Researcher: The target is a helix-turn-helix domain protein from Flavobacteriaceae: MKSEIQLSVINIIRELRNDNDLSQAGFADIIGVSYGMIGNIESTKFSHKYTIEQLQKATQFFSFPFERLFMSELEASKNKREVIDLLIERIKIYDR

The starting nanobody, numbered sequentially along its chain, is: EVQLVESGGGLVQAGGSLRLSCVASGITFSNDVLAWYRQPPGNERDWVATINTLGLYYADSVKGRFTVSRDNAKNTLYLQMNSLEPEDTATYYCWDMSRKIWGQGTLVTVSS

A model of the two together, with the target as the first chain:
């Protein structure tokens, strides 16, 4: 179904949504998807995941660093080249 | 002490307008991510609108009728509500997303 990295990304977004008291419907409005889509993405029963574009919209809304979806705070604190290289690697895994 | 205080609520006829204000004390909003939420009687609190440095965001149910804005000189967040409908009846809350602080709420009642 979902890979470990997909589950990790979805969980971070769900926590951001819950921490801001946003319903799935409210969040669907923010990123421009159908009202049922957030439920499918957050469910362990389905293989749905956020597209990279949807993740960009979410992180812009929450003012959350995009790279922190794919790496720890420690990893994100390294130099820019290391962060970019790691981000590219993990996005490729995420999109598989 | 940090407080967010909403005002401007009241009773209004359908089709009417109200402007809500949220004034912060003990902090300065600056570039904080700020939002309005509402809680209809007997229901959960729902997101209404957000203003951040990138732009303005609205729930589909209020787009075109509500406008969020801010005046940093007055340390105030606003919600202009036009074309009000009975379904807009709720307690409206100010939310500072950056600091995780809720306001106390102001009641808006829209009569048909």
């Amino acid at each position: 179904m979902k890979s470990e990295i997909q589950l990790s990304v979805i969980n971070i977004i769900r926590e951001l949504r819950n921490d801001n008291d946003l319903s799935q419907a409210g969040f669907a409005d923010i990123i421009g998807v159908s009202y049922g889509m957030i439920g499918n993405i957050e469910s362990t029963k389905f293989s749905h995941k956020y597209t990279i574009e949807q993740l960009q919209k979410a992180t812009q809304f929450f003012s959350f660093p995009f790279e922190r979806l794919f790496m720890s705070e420690l990893e994100a604190s390294k130099n820019k080249r290391e962060v970019i290289d790691l981000l590219i690697e993990r996005i490729k895994i995420y999109d598989r | 002490e940090v407080q967010l205080v909403e005002s401007g609520g009241g009773l209004v006829q359908a089709g009417g307008s109200l402007r809500l204000s949220c004034v912060a004390s003990g902090i300065t909003f600056s570039n904080d991510v700020l939002a309005w939420y509402r809680q209809p009687p007997g229901n959960e609190r729902d997101w209404v609108a957000t203003i951040n440095t990138l732009g303005l965001y609205y729930a589909d149910s209020v787009k075109g009728r509500f406008t969020v804005s801010r005046d940093n000189a007055k340390n105030t967040l606003y919600l202009q509500m036009n074309s009000l409908e009975p379904e807009d009846t709720a307690t409206y809350y100010c939310w500072d997303m950056s600091r995780k602080i809720w306001g106390q709420g102001t009641l808006v009642t829209v009569s048909s």

How does it sit?

Modeller: Structures and binding outcomes here are computed, not measured, and may be mistaken. The binder's Trp47, Thr50, Tyr57 and Met97 surround Phe61 on a target helix. Binder Asn52 hydrogen-bonds to the backbone of target Gln60 and Phe61. Nearby, binder Tyr37 and Trp95 hydrogen-bond to target Asn20, and binder Arg45 forms a salt bridge with target Asp21.

Researcher: Is Thr50Glu, in the binder's CDR2, stronger or weaker than this parent?

Modeller: Far weaker, by prediction. Threonine rests against target Phe61, while glutamate leaves no reliable binding pose. A longer, charged side chain probably fits poorly beside that ring.

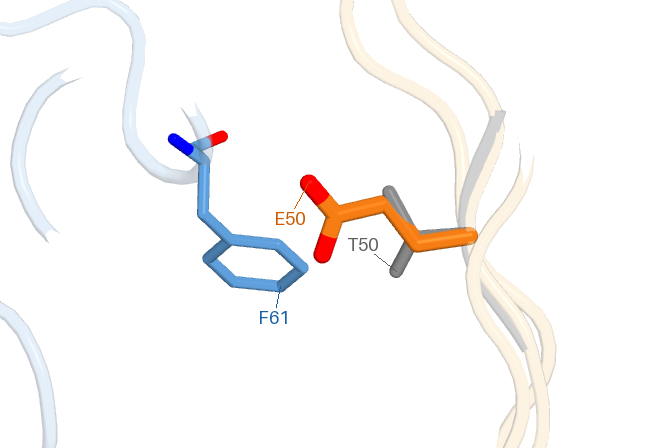
Thr50Glu overlaid on the parent's pose near target Phe61, with the old side chain gray, the new orange and target residues blue. Each close-up shows one of several predicted models, with close polar atoms joined by dashes; only those that persist from model to model count as bonds in the text.

Researcher: Does Tyr57Trp, also in CDR2, impair binding?

Modeller: No, predicted binding improves. Tyrosine reaches only target Phe61, whereas tryptophan also covers Ile30 and Gln60. The broader ring plausibly buries more surface, although binder Trp47 loses touch with target Gly26. This becomes the parent.

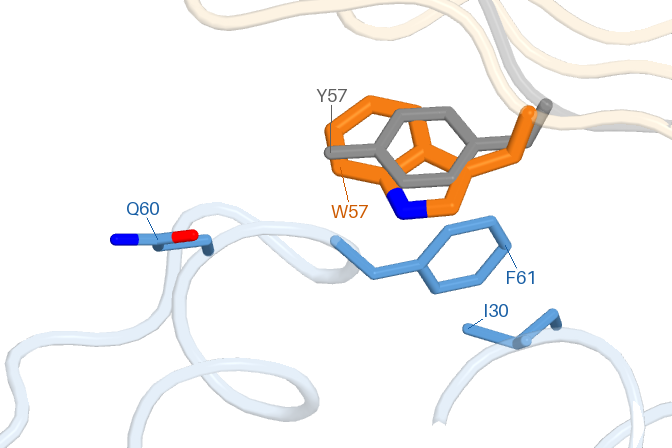
Tyr57Trp with target Ile30, Gln60 and Phe61.

Researcher: Is Leu54Ile worse at binding than the new parent?

Modeller: No, they are predicted to be comparable. Both isomers lie against target Gln60, so the branching seems to matter little. The parent stays.

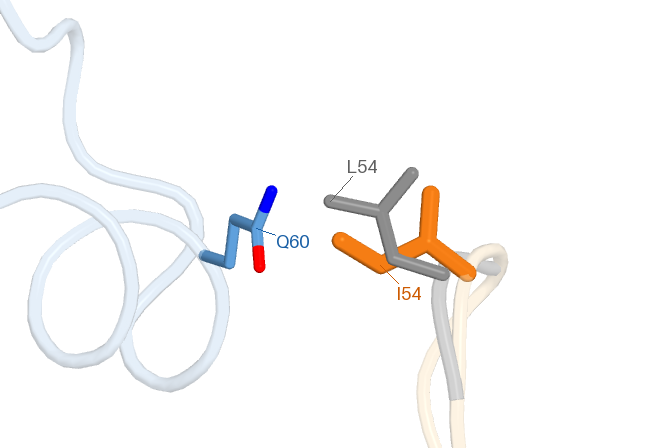
Leu54Ile with target Gln60.

Researcher: Is Thr50Val/Met97His tolerated without loss of affinity?

Modeller: No, predicted affinity falls sharply, with no dependable pose. In the parent, Met97 in CDR3 nestles against target Asn20, Phe61 and Phe62. A rigid, polar histidine may fit there badly, but Thr50 also loses its hydroxyl, so either edit could be responsible.

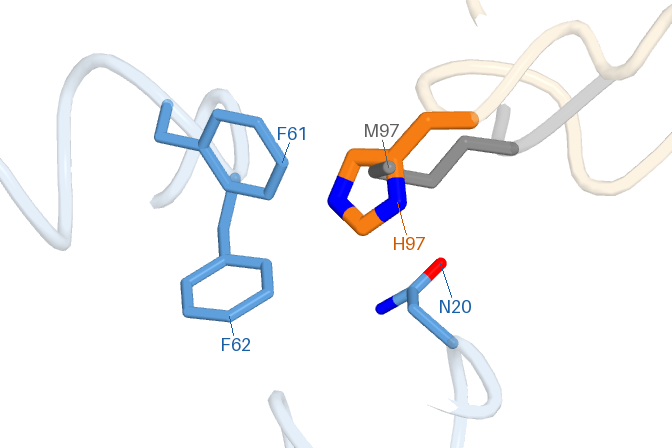
Met97His with target Asn20, Phe61 and Phe62.

Researcher: Would ordering Asn52Gly/Leu54Met give me a better binder?

Modeller: No, the prediction is an equivalent one, so the parent stays. Glycine gives up the hydrogen bonds to the target backbone, while methionine keeps the Gln60 contact. Binder Trp47 gains target Gly26 and loses Phe61. Those hydrogen bonds look dispensable, at least in this pairing.

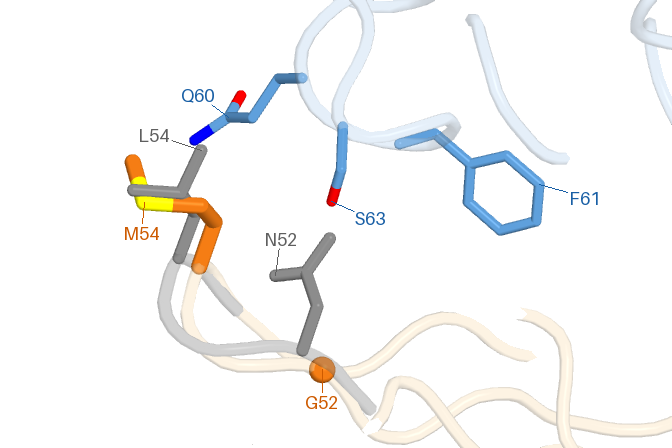
Asn52Gly/Leu54Met with target Gln60, Phe61 and Ser63.

Researcher: What does Thr50Ile/Met97His do to binding strength?

Modeller: Predicted strength drops steeply, with no convincing pose. Both original residues touch target Phe61. Isoleucine does no more than valine to rescue His97, but neither design separates the two positions.

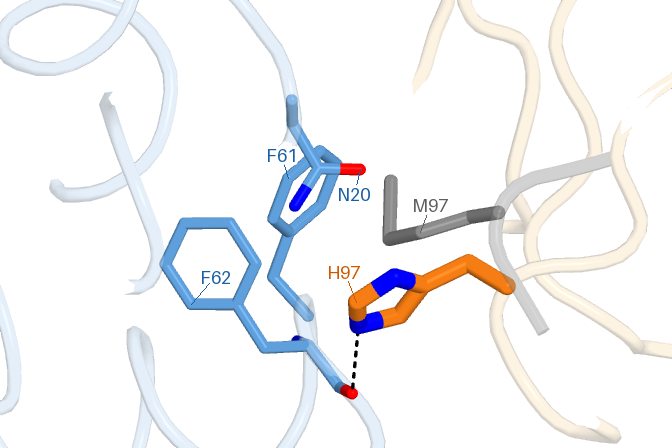
Met97His with target Asn20, Phe61 and Phe62.

Researcher: Is Thr50Val/Trp95Gln stronger or weaker than the parent?

Modeller: Much weaker, as modelled. Valine still meets target Phe61, but glutamine in CDR3 only grazes target Asn20, where tryptophan makes a hydrogen bond. Binder Trp47 gains a hydrogen bond to the target's Gly26 backbone, while binder Asp60 and Met97 lose packing against target Asp29 and Phe62, respectively. Neither edit can be singled out.

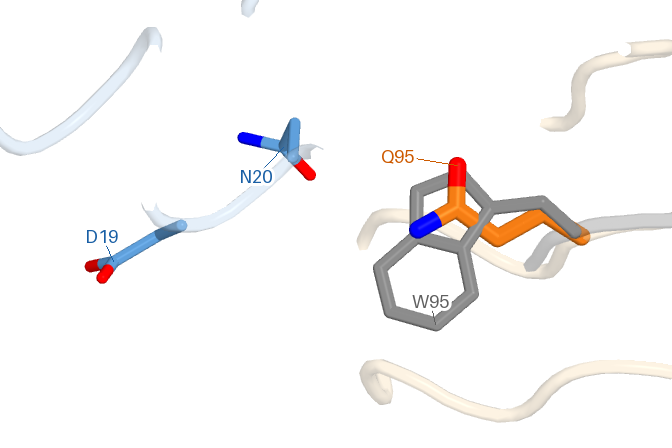
Trp95Gln with target Asp19 and Asn20.

Researcher: Does Thr50Arg impair binding?

Modeller: Yes, severely, in the prediction. Threonine's contact with target Phe61 gives way to no trustworthy pose. Since both charges fare badly, the likely problem is burying a long, charged side chain.

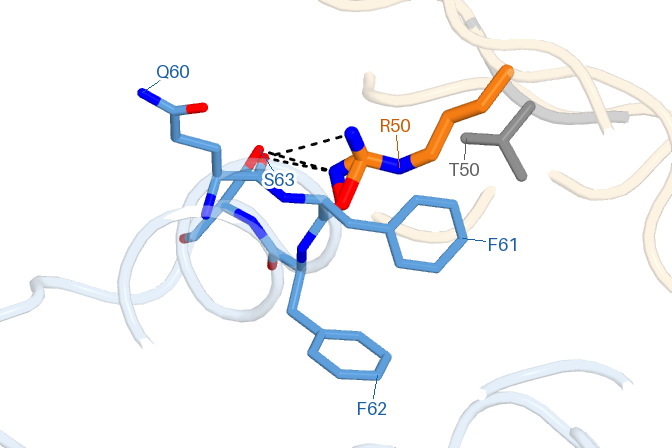
Thr50Arg with target Gln60, Phe61, Phe62 and Ser63.

Researcher: Is Lys100Ile, in CDR3, worse than the parent?

Modeller: Yes, it is predicted to be far worse, with no settled pose. Lysine only brushes target Asp19, so the contacts don't explain such a loss. Charge attraction or the loop's shape might matter.

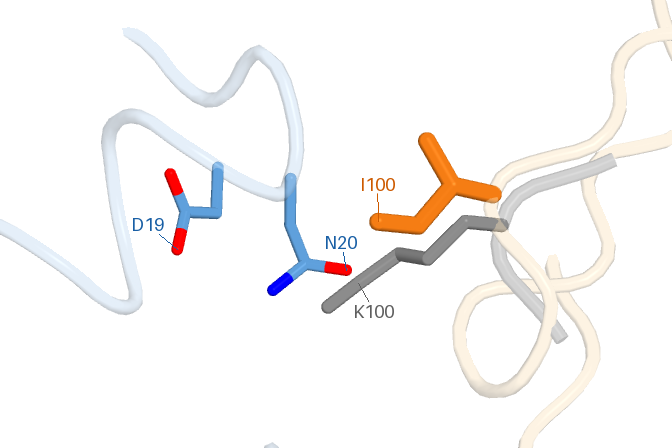
Lys100Ile with target Asp19 and Asn20.

Researcher: Is Asn52Phe/Leu54Met tolerated without loss of affinity?

Modeller: No, much of the predicted affinity goes, and the pose becomes uncertain. Met54 is accommodated alongside Gly52, so suspicion falls on phenylalanine, which may crowd the target backbone that asparagine bonds to.

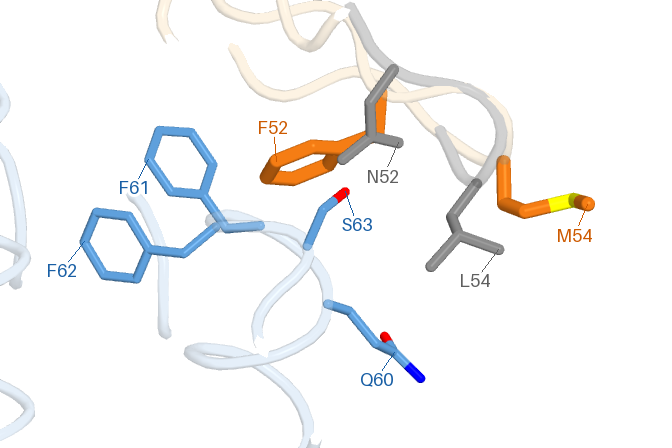
Asn52Phe/Leu54Met overlaid on the parent's pose, with target Gln60, Phe61, Phe62 and Ser63.

Researcher: Would ordering Asn52Tyr give me a better binder?

Modeller: No, expect a far worse one, lacking a reliable pose. Tyrosine can hydrogen-bond, but its ring is probably too large for asparagine's place beside target Gln60 and Phe61.

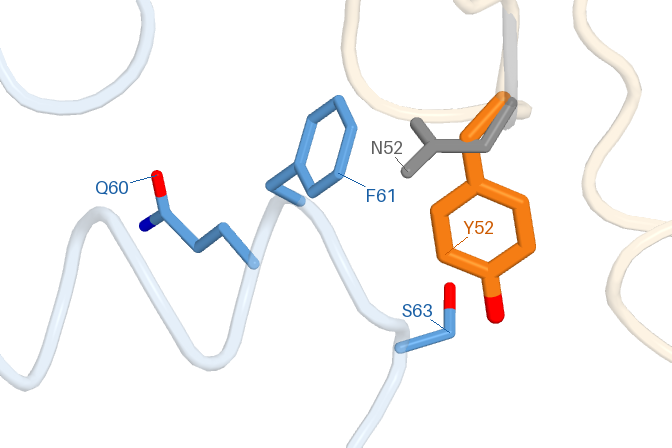
Asn52Tyr overlaid on the parent's pose, with target Gln60, Phe61 and Ser63.

Researcher: How does Phe29Leu/Trp57Tyr affect binding strength?

Modeller: Predicted strength decreases. Binder position 29, in CDR1, makes no lasting target contact either way. Tyrosine keeps target Phe61 but surrenders Ile30 and Gln60. Binder Trp47 regains target Gly26, and binder Met97 loses target Phe62. This fits the earlier gain from tryptophan, though Leu29 could contribute.

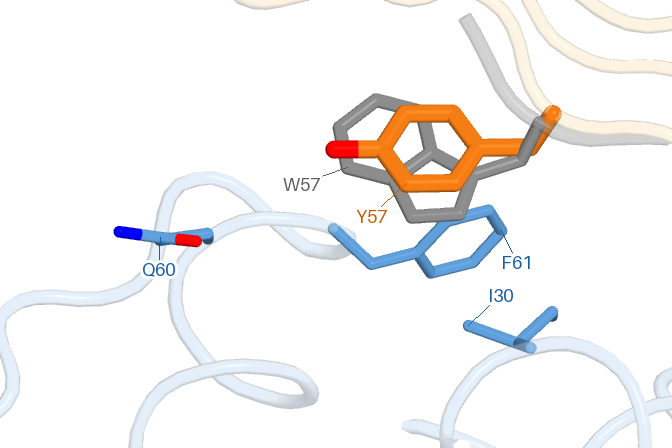
Trp57Tyr with target Ile30, Gln60 and Phe61.

Researcher: Is Asn52Phe alone stronger or weaker than the parent?

Modeller: Far weaker, by prediction, with no credible pose to replace the one where asparagine bonds to the target backbone. Phenylalanine is therefore enough to cause the loss without Met54.

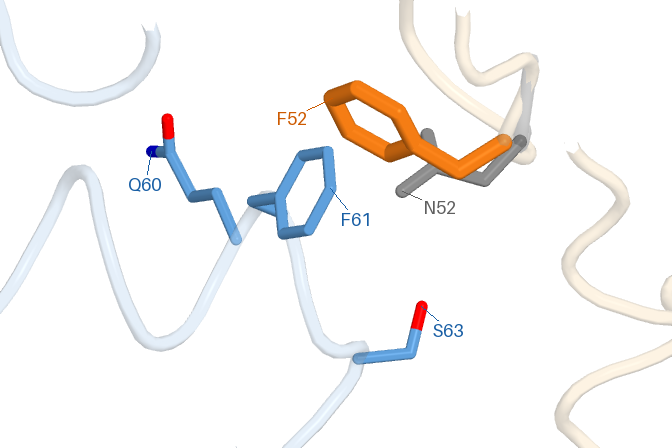
Asn52Phe overlaid on the parent's pose, with target Gln60, Phe61 and Ser63.

Researcher: Does Thr50His/Leu54Arg impair binding?

Modeller: Yes, predicted binding suffers heavily. Histidine keeps the contact with target Phe61 and bonds to its backbone, but arginine merely skims target Thr59 and Gln60. Binder Tyr37 gains packing with target Asn20, and binder Asn52 bonds to target Ser63, while binder Met97 leaves Phe61. The new bonds may not repay the lost packing, and either edit could be the cause.

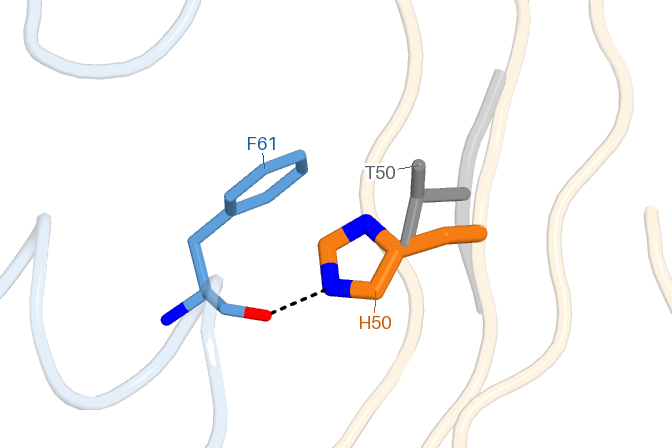
Thr50His with target Phe61.

Researcher: Is Trp95Ser worse than the parent?

Modeller: No, they are computed to be about level, and the parent stays. Serine drops the hydrogen bond to target Asn20, binder Met97 loses target Phe62, and binder Trp47 gains target Gly26. That bond appears optional, so its loss alone probably doesn't explain Thr50Val/Trp95Gln.

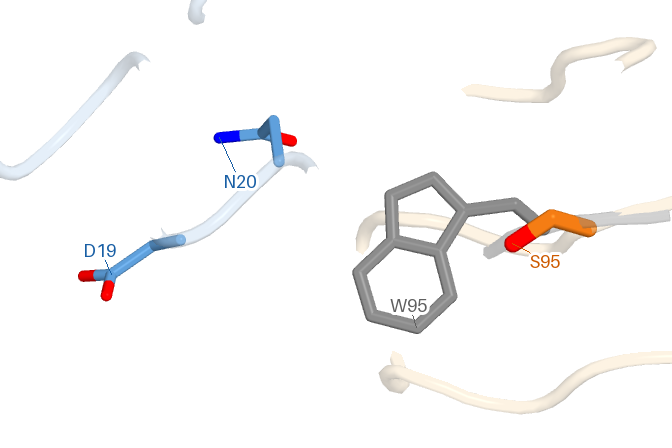
Trp95Ser with target Asp19 and Asn20.

Researcher: Is Asn52Leu tolerated without loss of affinity?

Modeller: No, predicted affinity drops greatly, and no clear pose emerges. Leucine is only a little bulkier than asparagine but cannot hydrogen-bond through its side chain. Given glycine's result, the trouble seems to be nonpolar bulk against the target backbone at Gln60 and Phe61.

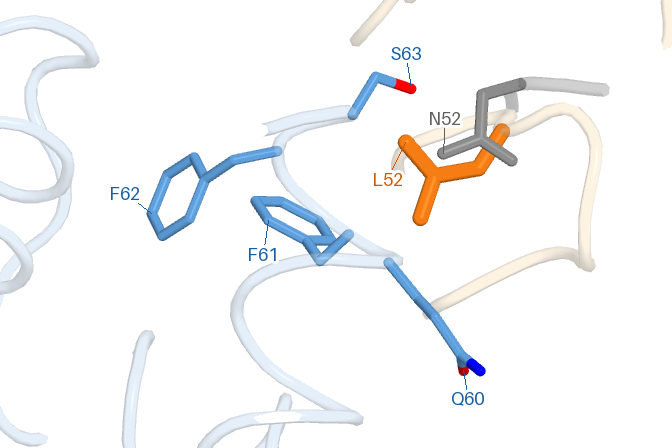
Asn52Leu overlaid on the parent's pose, with target Gln60, Phe61, Phe62 and Ser63.

Researcher: Would ordering Val33Thr/Leu54Ser give me a better binder?

Modeller: Yes, the prediction is a better one. Valine in CDR1 scarcely reaches target Phe61 and Ser63, while the similarly shaped threonine hydrogen-bonds to Ser63. Serine keeps the contact with target Gln60, and binder Trp47 regains target Gly26. The new bond is a plausible reason, but neither edit is tested alone. Both are carried forward.

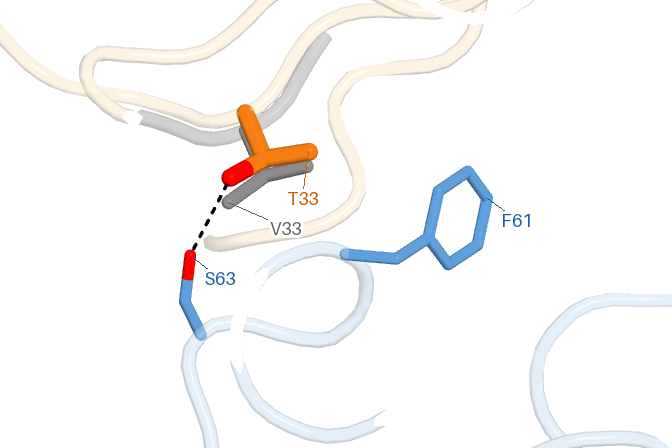
Val33Thr with target Phe61 and Ser63.

Researcher: Which design is best overall?

Modeller: That one, carrying Val33Thr/Leu54Ser/Tyr57Trp. It has a confidently modelled interface and is predicted to bind far better than the starting design: EVQLVESGGGLVQAGGSLRLSCVASGITFSNDTLAWYRQPPGNERDWVATINTSGLWYADSVKGRFTVSRDNAKNTLYLQMNSLEPEDTATYYCWDMSRKIWGQGTLVTVSS

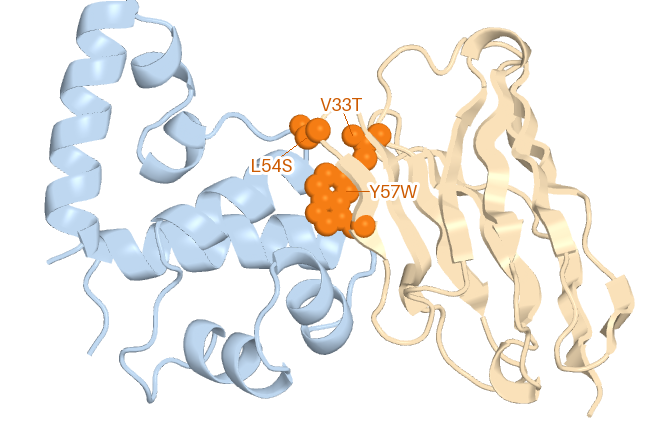
The final complex, with the target pale blue, the binder pale orange and side chains changed from the start as orange spheres.

Researcher: What does this target want from a binder?

Modeller: The predictions favor enclosing target Phe61 with binder Trp47, Thr50, Trp57 and Met97, with the broad ring at 57 extending to target Ile30 and Gln60. Binder Tyr37 and Arg45 supply polar contacts to target Asn20 and Asp21, though they and Trp47 are never varied.

On the binder, the predictions favor keeping threonine at 50, and asparagine or possibly glycine at 52. Thr33, reaching target Ser63, is favored together with Ser54. Position 54 accommodates several uncharged side chains, and 95 accepts serine. Avoid long, charged residues at 50, aromatics or leucine at 52, and isoleucine in place of Lys100. Met97 is the safer choice at its position, although the evidence against histidine comes only from paired edits.